Interface substitutions in a minibinder against a VPS37 C-terminal domain-containing protein

The site on this eukaryotic VPS37 C-terminal domain-containing protein is a helical surface where aromatic and aliphatic side chains lie among histidines and charged residues. A binder has to cover the nonpolar parts while leaving the polar groups either a partner or access to water. All structures and binding outcomes here are computed predictions, not measurements.

Target sequence: MSRKQMHGSVDELQRLLKDKESYNAFFNSFDQVKTQNNLRDELRKETLQLARENLEKEQRISELRNQCTIIRTTELAAAEDRLAELERQKDEIMKSYSPAALLDKLQSTMAKLDEESEELHQKFLEKDIDLPTFVQKYKKLRAAHHKCALLHLSGKASLR

Starting binder sequence: MSKAKKKIELLTKEEKKEFKRLMEVGLDNLDDEGEKEFFKLMSEKAKKGASPLFVGFALQVYIDAQLQKNATPDPKEREKIKENYKKDVREVN

Folding the sequences together gives this model.
Amino acid sequence: MSRKQMHGSVDELQRLLKDKESYNAFFNSFDQVKTQNNLRDELRKETLQLARENLEKEQRISELRNQCTIIRTTELAAAEDRLAELERQKDEIMKSYSPAALLDKLQSTMAKLDEESEELHQKFLEKDIDLPTFVQKYKKLRAAHHKCALLHLSGKASLR
Amino acid sequence: MSKAKKKIELLTKEEKKEFKRLMEVGLDNLDDEGEKEFFKLMSEKAKKGASPLFVGFALQVYIDAQLQKNATPDPKEREKIKENYKKDVREVN
């Protein structure tokens, strides 16, 4: 009688302990799944938040890049236009004041003074002016012509 | 001097002889005293009926030579200028 009762009692205790271990294993497994699900959800939320932040930053970077492009293309284009206008103005000035242009102008002035000298001589031949007047005016014209000739010679020597 | 040479050819043979004689003396006297004497002589010749072409041309050559000389400080270069003008005068035909 006590042996069977003691054996049934041991068997029942063993079954309950095994059931308790089985119950605990199930709950522990369930807690582990809950913990993993919570961690996954936290990581998903963090990942989504980082993705939103990155998209906002990408939009801001794109706006800043467009703004930089606009500034570069407008400021660069304006500077290039300014340079082209200044070069055009420089070329006009250099064309008028080049050594060759100055020499041509000196020759034209000398030719004009020669024409005026001839006109003055014709007035003297026609007796429209007297000898003192002819001499006074002729000396002035020829002095101006001589100054141009010296400048022309000096300019030619400088080009060599 | 090239335009001056064209005007010389409009002078008569007698005017060319007188021009050569006159300019040989005048071109040796390009100073202020020589200028006064040359202009006085040209004025007297004009009063005596010398052609305005002769008088005008002689004055042109004298004034041009004097201005070149006065613009040139080197005595050697002044002599070259004077001799060049004399040479041109002598070559009048």
């Amino acid at each position: 009688m006590s042996r069977k009762q003691m054996h049934g009692s041991v068997d029942e205790l063993q079954r309950l302990l095994k059931d308790k271990e089985s119950y605990n294993a199930f709950f522990n497994s369930f807690d582990q799944v809950k913990t993993q699900n919570n961690l996954r959800d936290e990581l998903r939320k963090e990942t989504l938040q980082l993705a939103r932040e990155n998209l906002e930053k990408e939009q801001r970077i794109s706006e800043l890049r467009n703004q930089c492009t606009i500034i570069r293309t407008t400021e660069l284009a304006a500077a290039e236009d300014r340079l082209a206008e200044l070069e055009r103005q420089k070329d006009e000035i250099m064309k008028s004041y080049s050594p060759a242009a100055l020499l041509d102008k000196l020759q034209s002035t000398m030719a004009k003074l020669d024409e005026e000298s001839e006109e003055l001589h014709q007035k003297f031949l026609e007796k429209d002016i007297d000898l003192p007047t002819f001499v006074q005016k002729y000396k002035k014209l020829r002095a101006a012509h001589h100054k141009c000739a010296l400048l022309h010679l000096s300019g030619k020597a400088s080009l060599r | 001097m090239s335009k001056a040479k064209k005007k010389i050819e409009l002078l008569t043979k007698e005017e060319k002889k007188e021009f050569k004689r006159l300019m040989e003396v005048g071109l040796d006297n390009l100073d202020d005293e020589g200028e006064k004497e040359f202009f006085k002589l040209m004025s007297e010749k004009a009063k005596k009926g010398a052609s305005p072409l002769f008088v005008g041309f002689a004055l042109q050559v004298y004034i041009d030579a004097q201005l070149q000389k006065n613009a040139t400080p080197d005595p050697k270069e002044r002599e070259k200028i004077k001799e060049n003008y004399k040479k041109d005068v002598r070559e009048v035909n």

The 93-residue binder meets the site mainly through helix 4; every residue numbered above 100 belongs to the target. Each mutant is made from, and compared with, the best design so far, called the template.

Q60L replaces a helix 4 glutamine that rests against target His121 and Tyr138. Introducing it gives a large decline in predicted binding. No reliable complex emerges, so the contacts cannot explain the loss, though leucine's shape may fit poorly here.

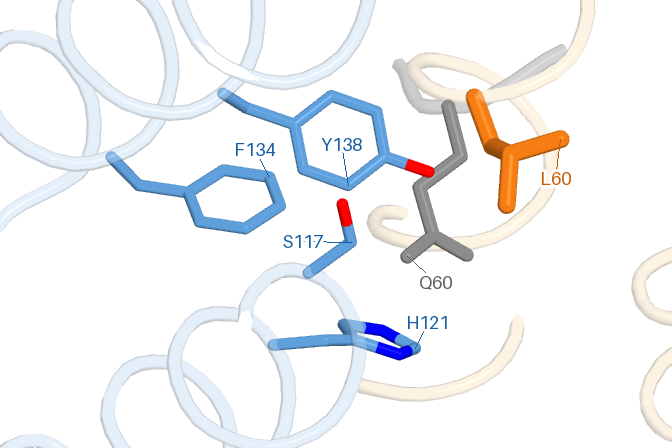
Q60L with target Ser117, His121, Phe134 and Tyr138, showing the old side chain in gray, the new one in orange and target residues in blue. These views use one predicted model apiece and draw its polar contacts as dashes; only those that persist from model to model count as bonds in the text.

F39V shrinks a helix 3 side chain that touches target Val135. This mutant is predicted to perform better than the template, and replaces it. Val39 keeps the Val135 contact, and binder Gln60 now reaches Phe134. The smaller residue may let the neighboring helix settle more closely onto the target.

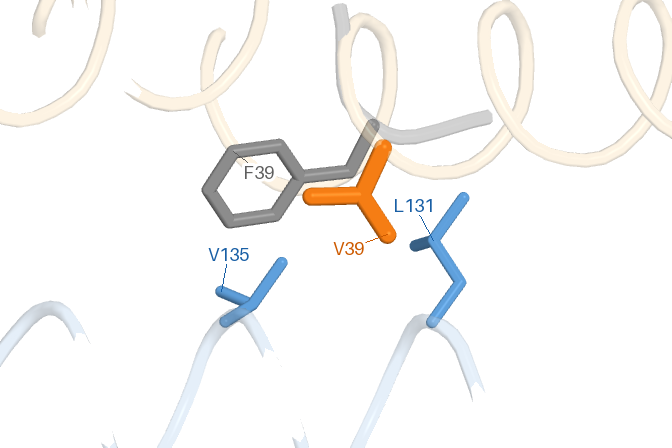
F39V with target Leu131 and Val135.

I63E puts an acid in helix 4 where isoleucine lies against target Val135, Tyr138 and Lys139. With it on the binder, modelled binding is far down on the template. No dependable pose is found, probably because burying a carboxylate against nonpolar atoms costs more than nearby Lys139 can repay.

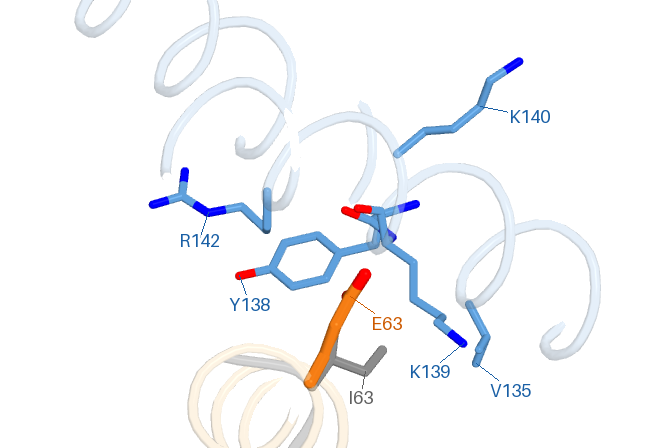
I63E laid onto the template's pose, with target Val135, Tyr138, Lys139, Lys140 and Arg142.

L67R, one turn along, replaces a leucine in contact with target Arg142 and Ala143. With this substitution, affinity is expected to decrease sharply. The binder can no longer be placed with confidence. A long cationic side chain probably crowds this spot and repels Arg142.

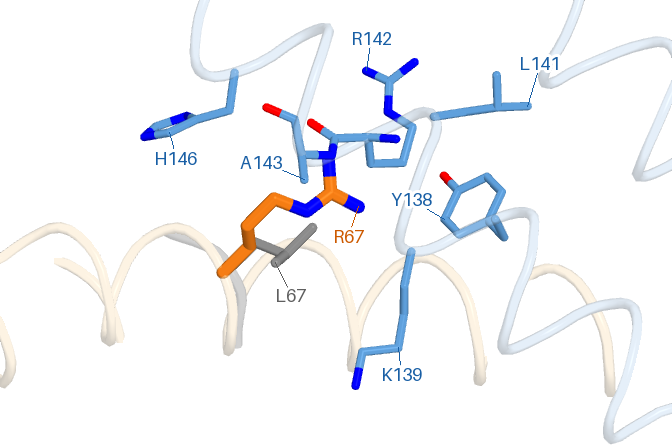
L67R laid onto the template's pose, with target Tyr138, Lys139, Leu141, Arg142, Ala143 and His146.

D64Y removes a helix 4 aspartate that forms a salt bridge with target Arg142 and both touches and hydrogen-bonds to Tyr138. Introducing it brings a steep decline in predicted binding. The bound arrangement becomes uncertain, plausibly because the charge pair is lost and a bulky ring must be accommodated.

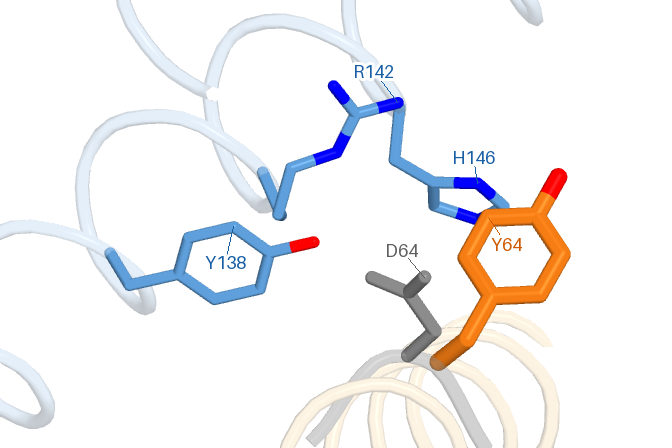
D64Y with target Tyr138, Arg142 and His146.

P52I alters a proline early in helix 4 that sits on target Phe124 and Leu125. The mutant is computed to perform worse than the template. Ile52 keeps those contacts and adds Lys127 in a target loop, but binder Lys7 loses its hydrogen bond to His121 and Gln60 leaves Phe134. Proline may be better at setting the position of the helix.

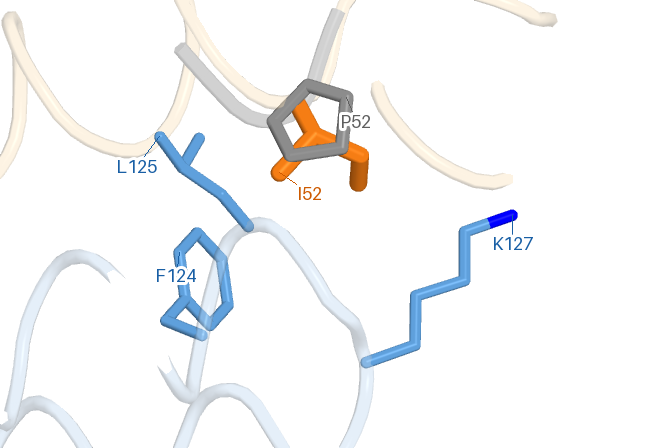
P52I with target Phe124, Leu125 and Lys127.

Q68L changes a helix 4 glutamine that only grazes target His146. With it on the binder, predicted binding is essentially flat, and the template is kept. Leu68 packs against His146, but this contact at the rim seems to add little.

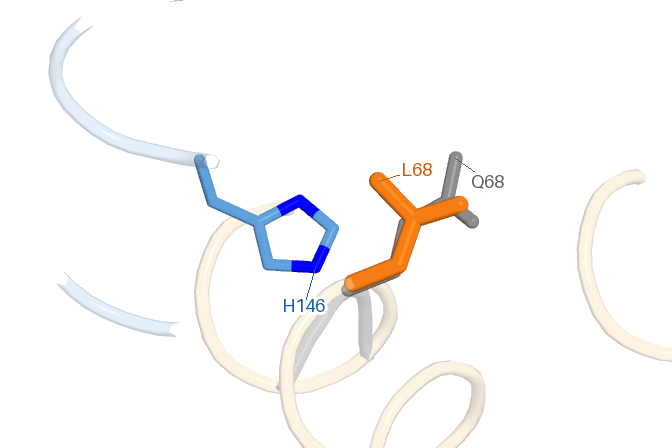
Q68L with target His146.

Q60R replaces the glutamine that now hydrogen-bonds to target His121 and lies against His121, Phe134 and Tyr138. Affinity is expected to increase, and the mutant becomes the template. Arg60 retains these contacts and adds a salt bridge to Glu118 and a hydrogen bond to Tyr138, while binder Lys7 loses its bond to His121. Arginine probably fits because its flexible stem follows the rings while its charged tip reaches the acid.

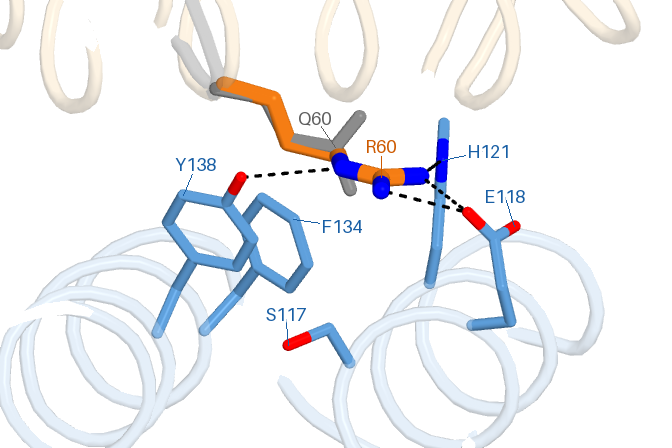
Q60R with target Ser117, Glu118, His121, Phe134 and Tyr138.

R60I exchanges that arginine, with its polar links to target Glu118, His121 and Tyr138, for a branched hydrocarbon. Introducing it gives no clear shift in predicted binding, so Arg60 stays. Ile60 packs against His121, Phe134 and Tyr138 without polar bonds, which suggests that well-fitted packing can suffice. The contacts do not explain why leucine, in an earlier template, behaves so differently.

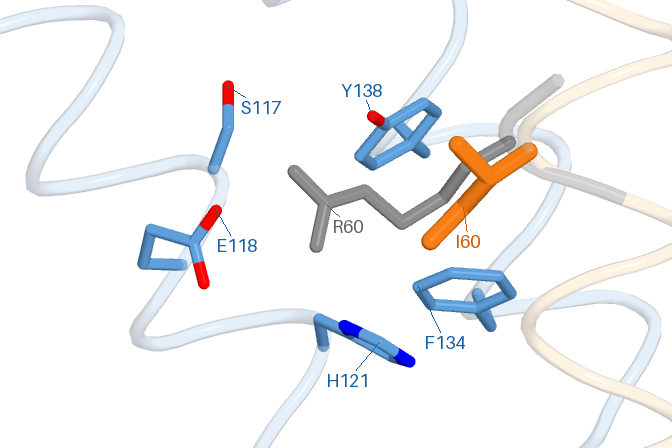
R60I with target Ser117, Glu118, His121, Phe134 and Tyr138.

L67T+Q68K changes adjacent helix 4 residues: Leu67 touches target Arg142 and Ala143, while Gln68 has no consistent partner. The mutant is predicted to outperform the template, and both substitutions are carried forward. Thr67 keeps leucine's contacts and adds Lys139, and Lys68 rests on His146. Binder Asp64 trades its hydrogen bond to Tyr138 for bonding to His146, and Lys7 regains its bond to His121. A smaller residue at 67 may let the helix seat better, but neither substitution can be credited alone.

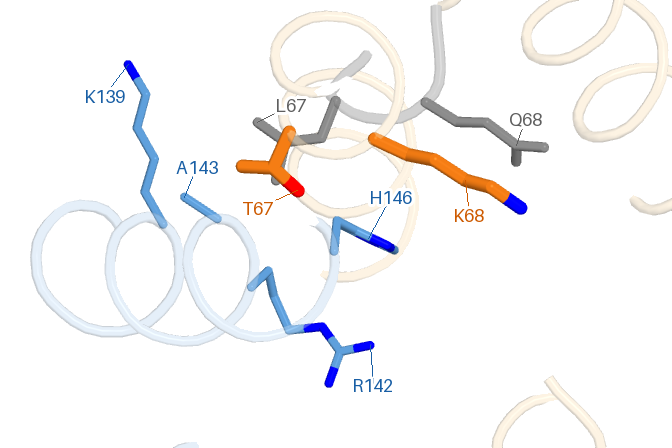
L67T+Q68K with target Lys139, Arg142, Ala143 and His146.

L53Y+G56V enlarges two helix 4 residues, a leucine on target Leu125 and a glycine that just brushes His121, Phe124 and Phe134. With the pair on the binder, modelled binding is about level, and neither is retained. Tyr53 stays on Leu125 and Val56 packs against the rings that glycine brushes, while binder Pro52 loses Leu125 and several hydrogen bonds rearrange. Gains and losses may cancel.

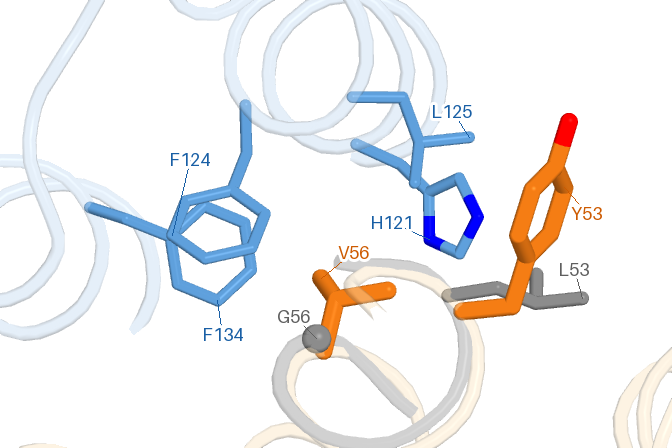
L53Y+G56V with target His121, Phe124, Leu125 and Phe134.

R60I+T67V replaces the arginine bonded to target Glu118, His121 and Tyr138 and the threonine touching Lys139, Arg142 and Ala143. Affinity is expected to stay about the same, and the template stands. Ile60 lies against His121, Phe134 and Tyr138, and Val67 against Arg142, Ala143 and His146. Binder Asp64 loses its hydrogen bonds to His146, while Gln66 gains one to Lys139. Because valine resembles threonine in shape, size may matter more than the hydroxyl at 67.

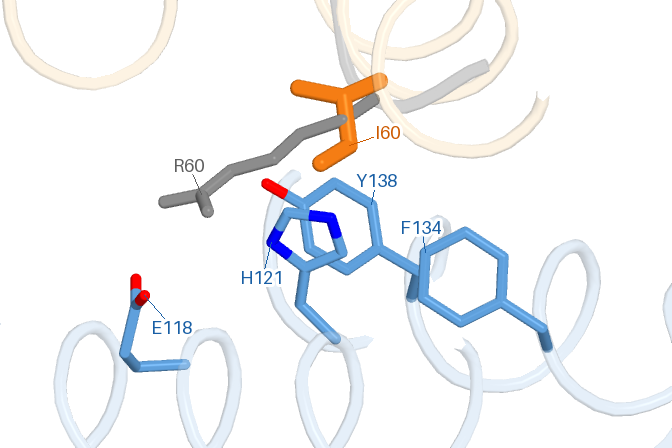
R60I in the R60I+T67V mutant, with target Glu118, His121 and Tyr138.

D64H replaces the aspartate that pairs with target Arg142 and hydrogen-bonds to His146. Introducing it gives a decline in predicted binding. His64 touches and hydrogen-bonds to Tyr138 and Arg142, but the salt bridge and the bonds to His146 disappear. Taken with D64Y, this suggests that a small acid suits the position better than a ring.

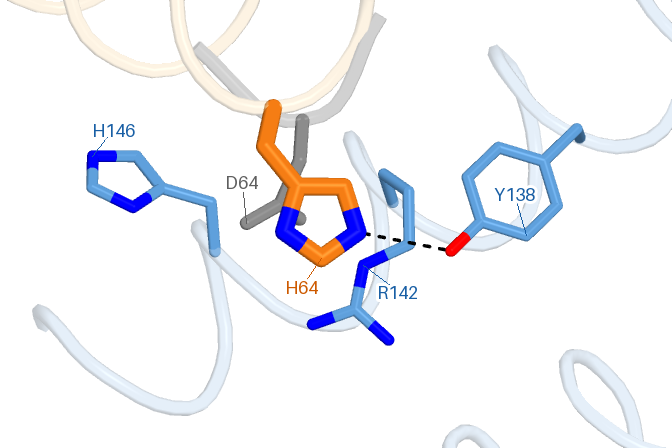
D64H with target Tyr138, Arg142 and His146.

G56Y places an aromatic side chain where glycine lightly meets target His121, Phe124 and Phe134. The mutant is computed to perform far worse than the template. Tyr56 packs against those residues, but binder Pro52 and Leu53 both leave Leu125, and Arg60 loses its hydrogen bond to His121. A space that accepts valine is probably too small for tyrosine, which wedges the helix away.

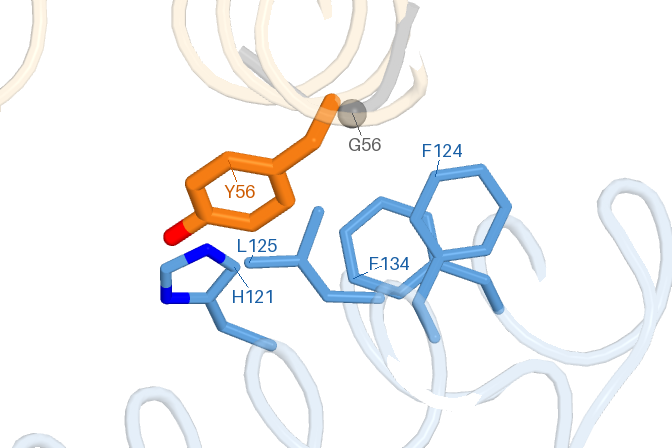
G56Y with target His121, Phe124, Leu125 and Phe134.

R60Y substitutes a phenol ring for the arginine that engages target Glu118, His121 and Tyr138. With it on the binder, predicted binding is down relative to the template. Tyr60 still touches His121 and Tyr138, with a backbone hydrogen bond to the latter, but the Glu118 salt bridge becomes a hydrogen bond. Since uncharged isoleucine is tolerated, the rigid ring is a likelier cause than lost charge alone.

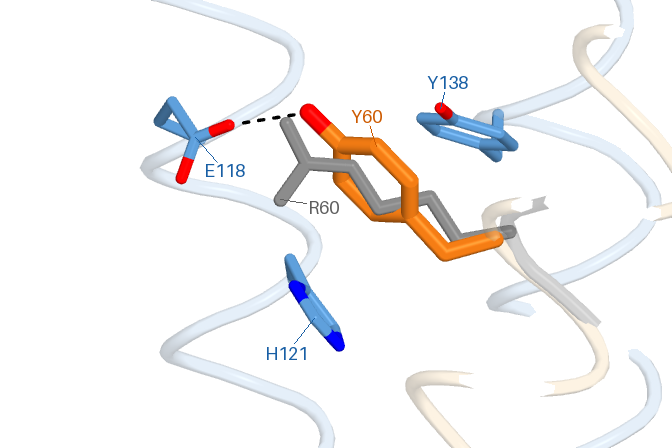
R60Y with target Glu118, His121 and Tyr138.

L59I+T67L alters the helix 4 leucine lying on target Leu131, Phe134 and Val135, along with the threonine on Lys139, Arg142 and Ala143. With these substitutions, affinity is expected to decrease. Ile59 no longer reaches Leu131, Leu67 lacks the Lys139 contact, and binder Ile63 comes off Val135. Poorer coverage of the hydrophobic patch and added bulk at 67 may each contribute.

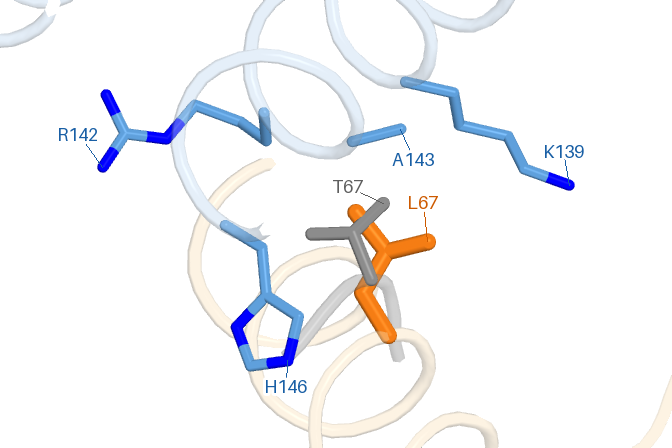
T67L in the L59I+T67L mutant, with target Lys139, Arg142, Ala143 and His146.

L59E+A71Y puts an acid opposite target Leu131, Phe134 and Val135 and enlarges a helix 4 alanine that touches His146. Introducing the pair produces a large decline in predicted binding. No trustworthy complex is obtained. Burial of a charge in the hydrophobic patch is a likely cause, although crowding by Tyr71 cannot be excluded.

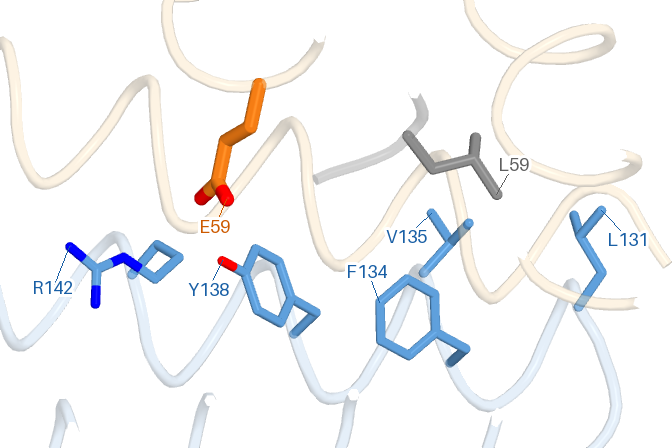
L59E in the L59E+A71Y mutant laid onto the template's pose, with target Leu131, Phe134, Val135, Tyr138 and Arg142.

The best design overall carries F39V+Q60R+L67T+Q68K. It is predicted to bind far better than the starting binder, and its interface is modelled with confidence.

Final binder sequence: MSKAKKKIELLTKEEKKEFKRLMEVGLDNLDDEGEKEFVKLMSEKAKKGASPLFVGFALRVYIDAQTKKNATPDPKEREKIKENYKKDVREVN

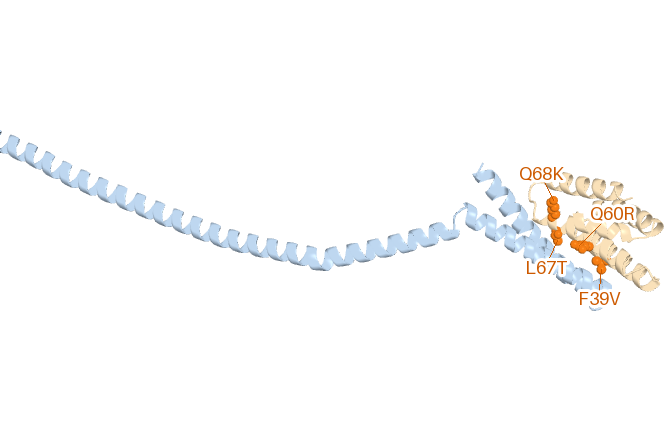
The final complex, with the target in pale blue, the binder in pale orange and side chains that differ from the start as orange spheres.

Against this target, the predictions favor a binder helix with a nonpolar center and polar partners around it. Binder Leu59 and Ile63 cover target Leu131, Phe134, Val135 and Tyr138, and valine is preferred to phenylalanine beside them at 39. Pro52, Leu53 and Val55 extend the coverage to Phe124 and Leu125, while Lys7 and Glu35 pair with Glu118 and Lys139. Position 64 does best with aspartate facing Arg142. Position 60 needs a side chain that fits against His121 and Tyr138, either arginine, which also reaches Glu118, or isoleucine. A compact threonine or valine suits 67, at least alongside Lys68.

The predictions disfavor an acid at 63 and probably at 59, arginine at 67, isoleucine in place of Pro52, leucine at 60, and bulky rings at 56, 60 or 64. Added contact at one position appears to help only when the rest of the helix stays seated.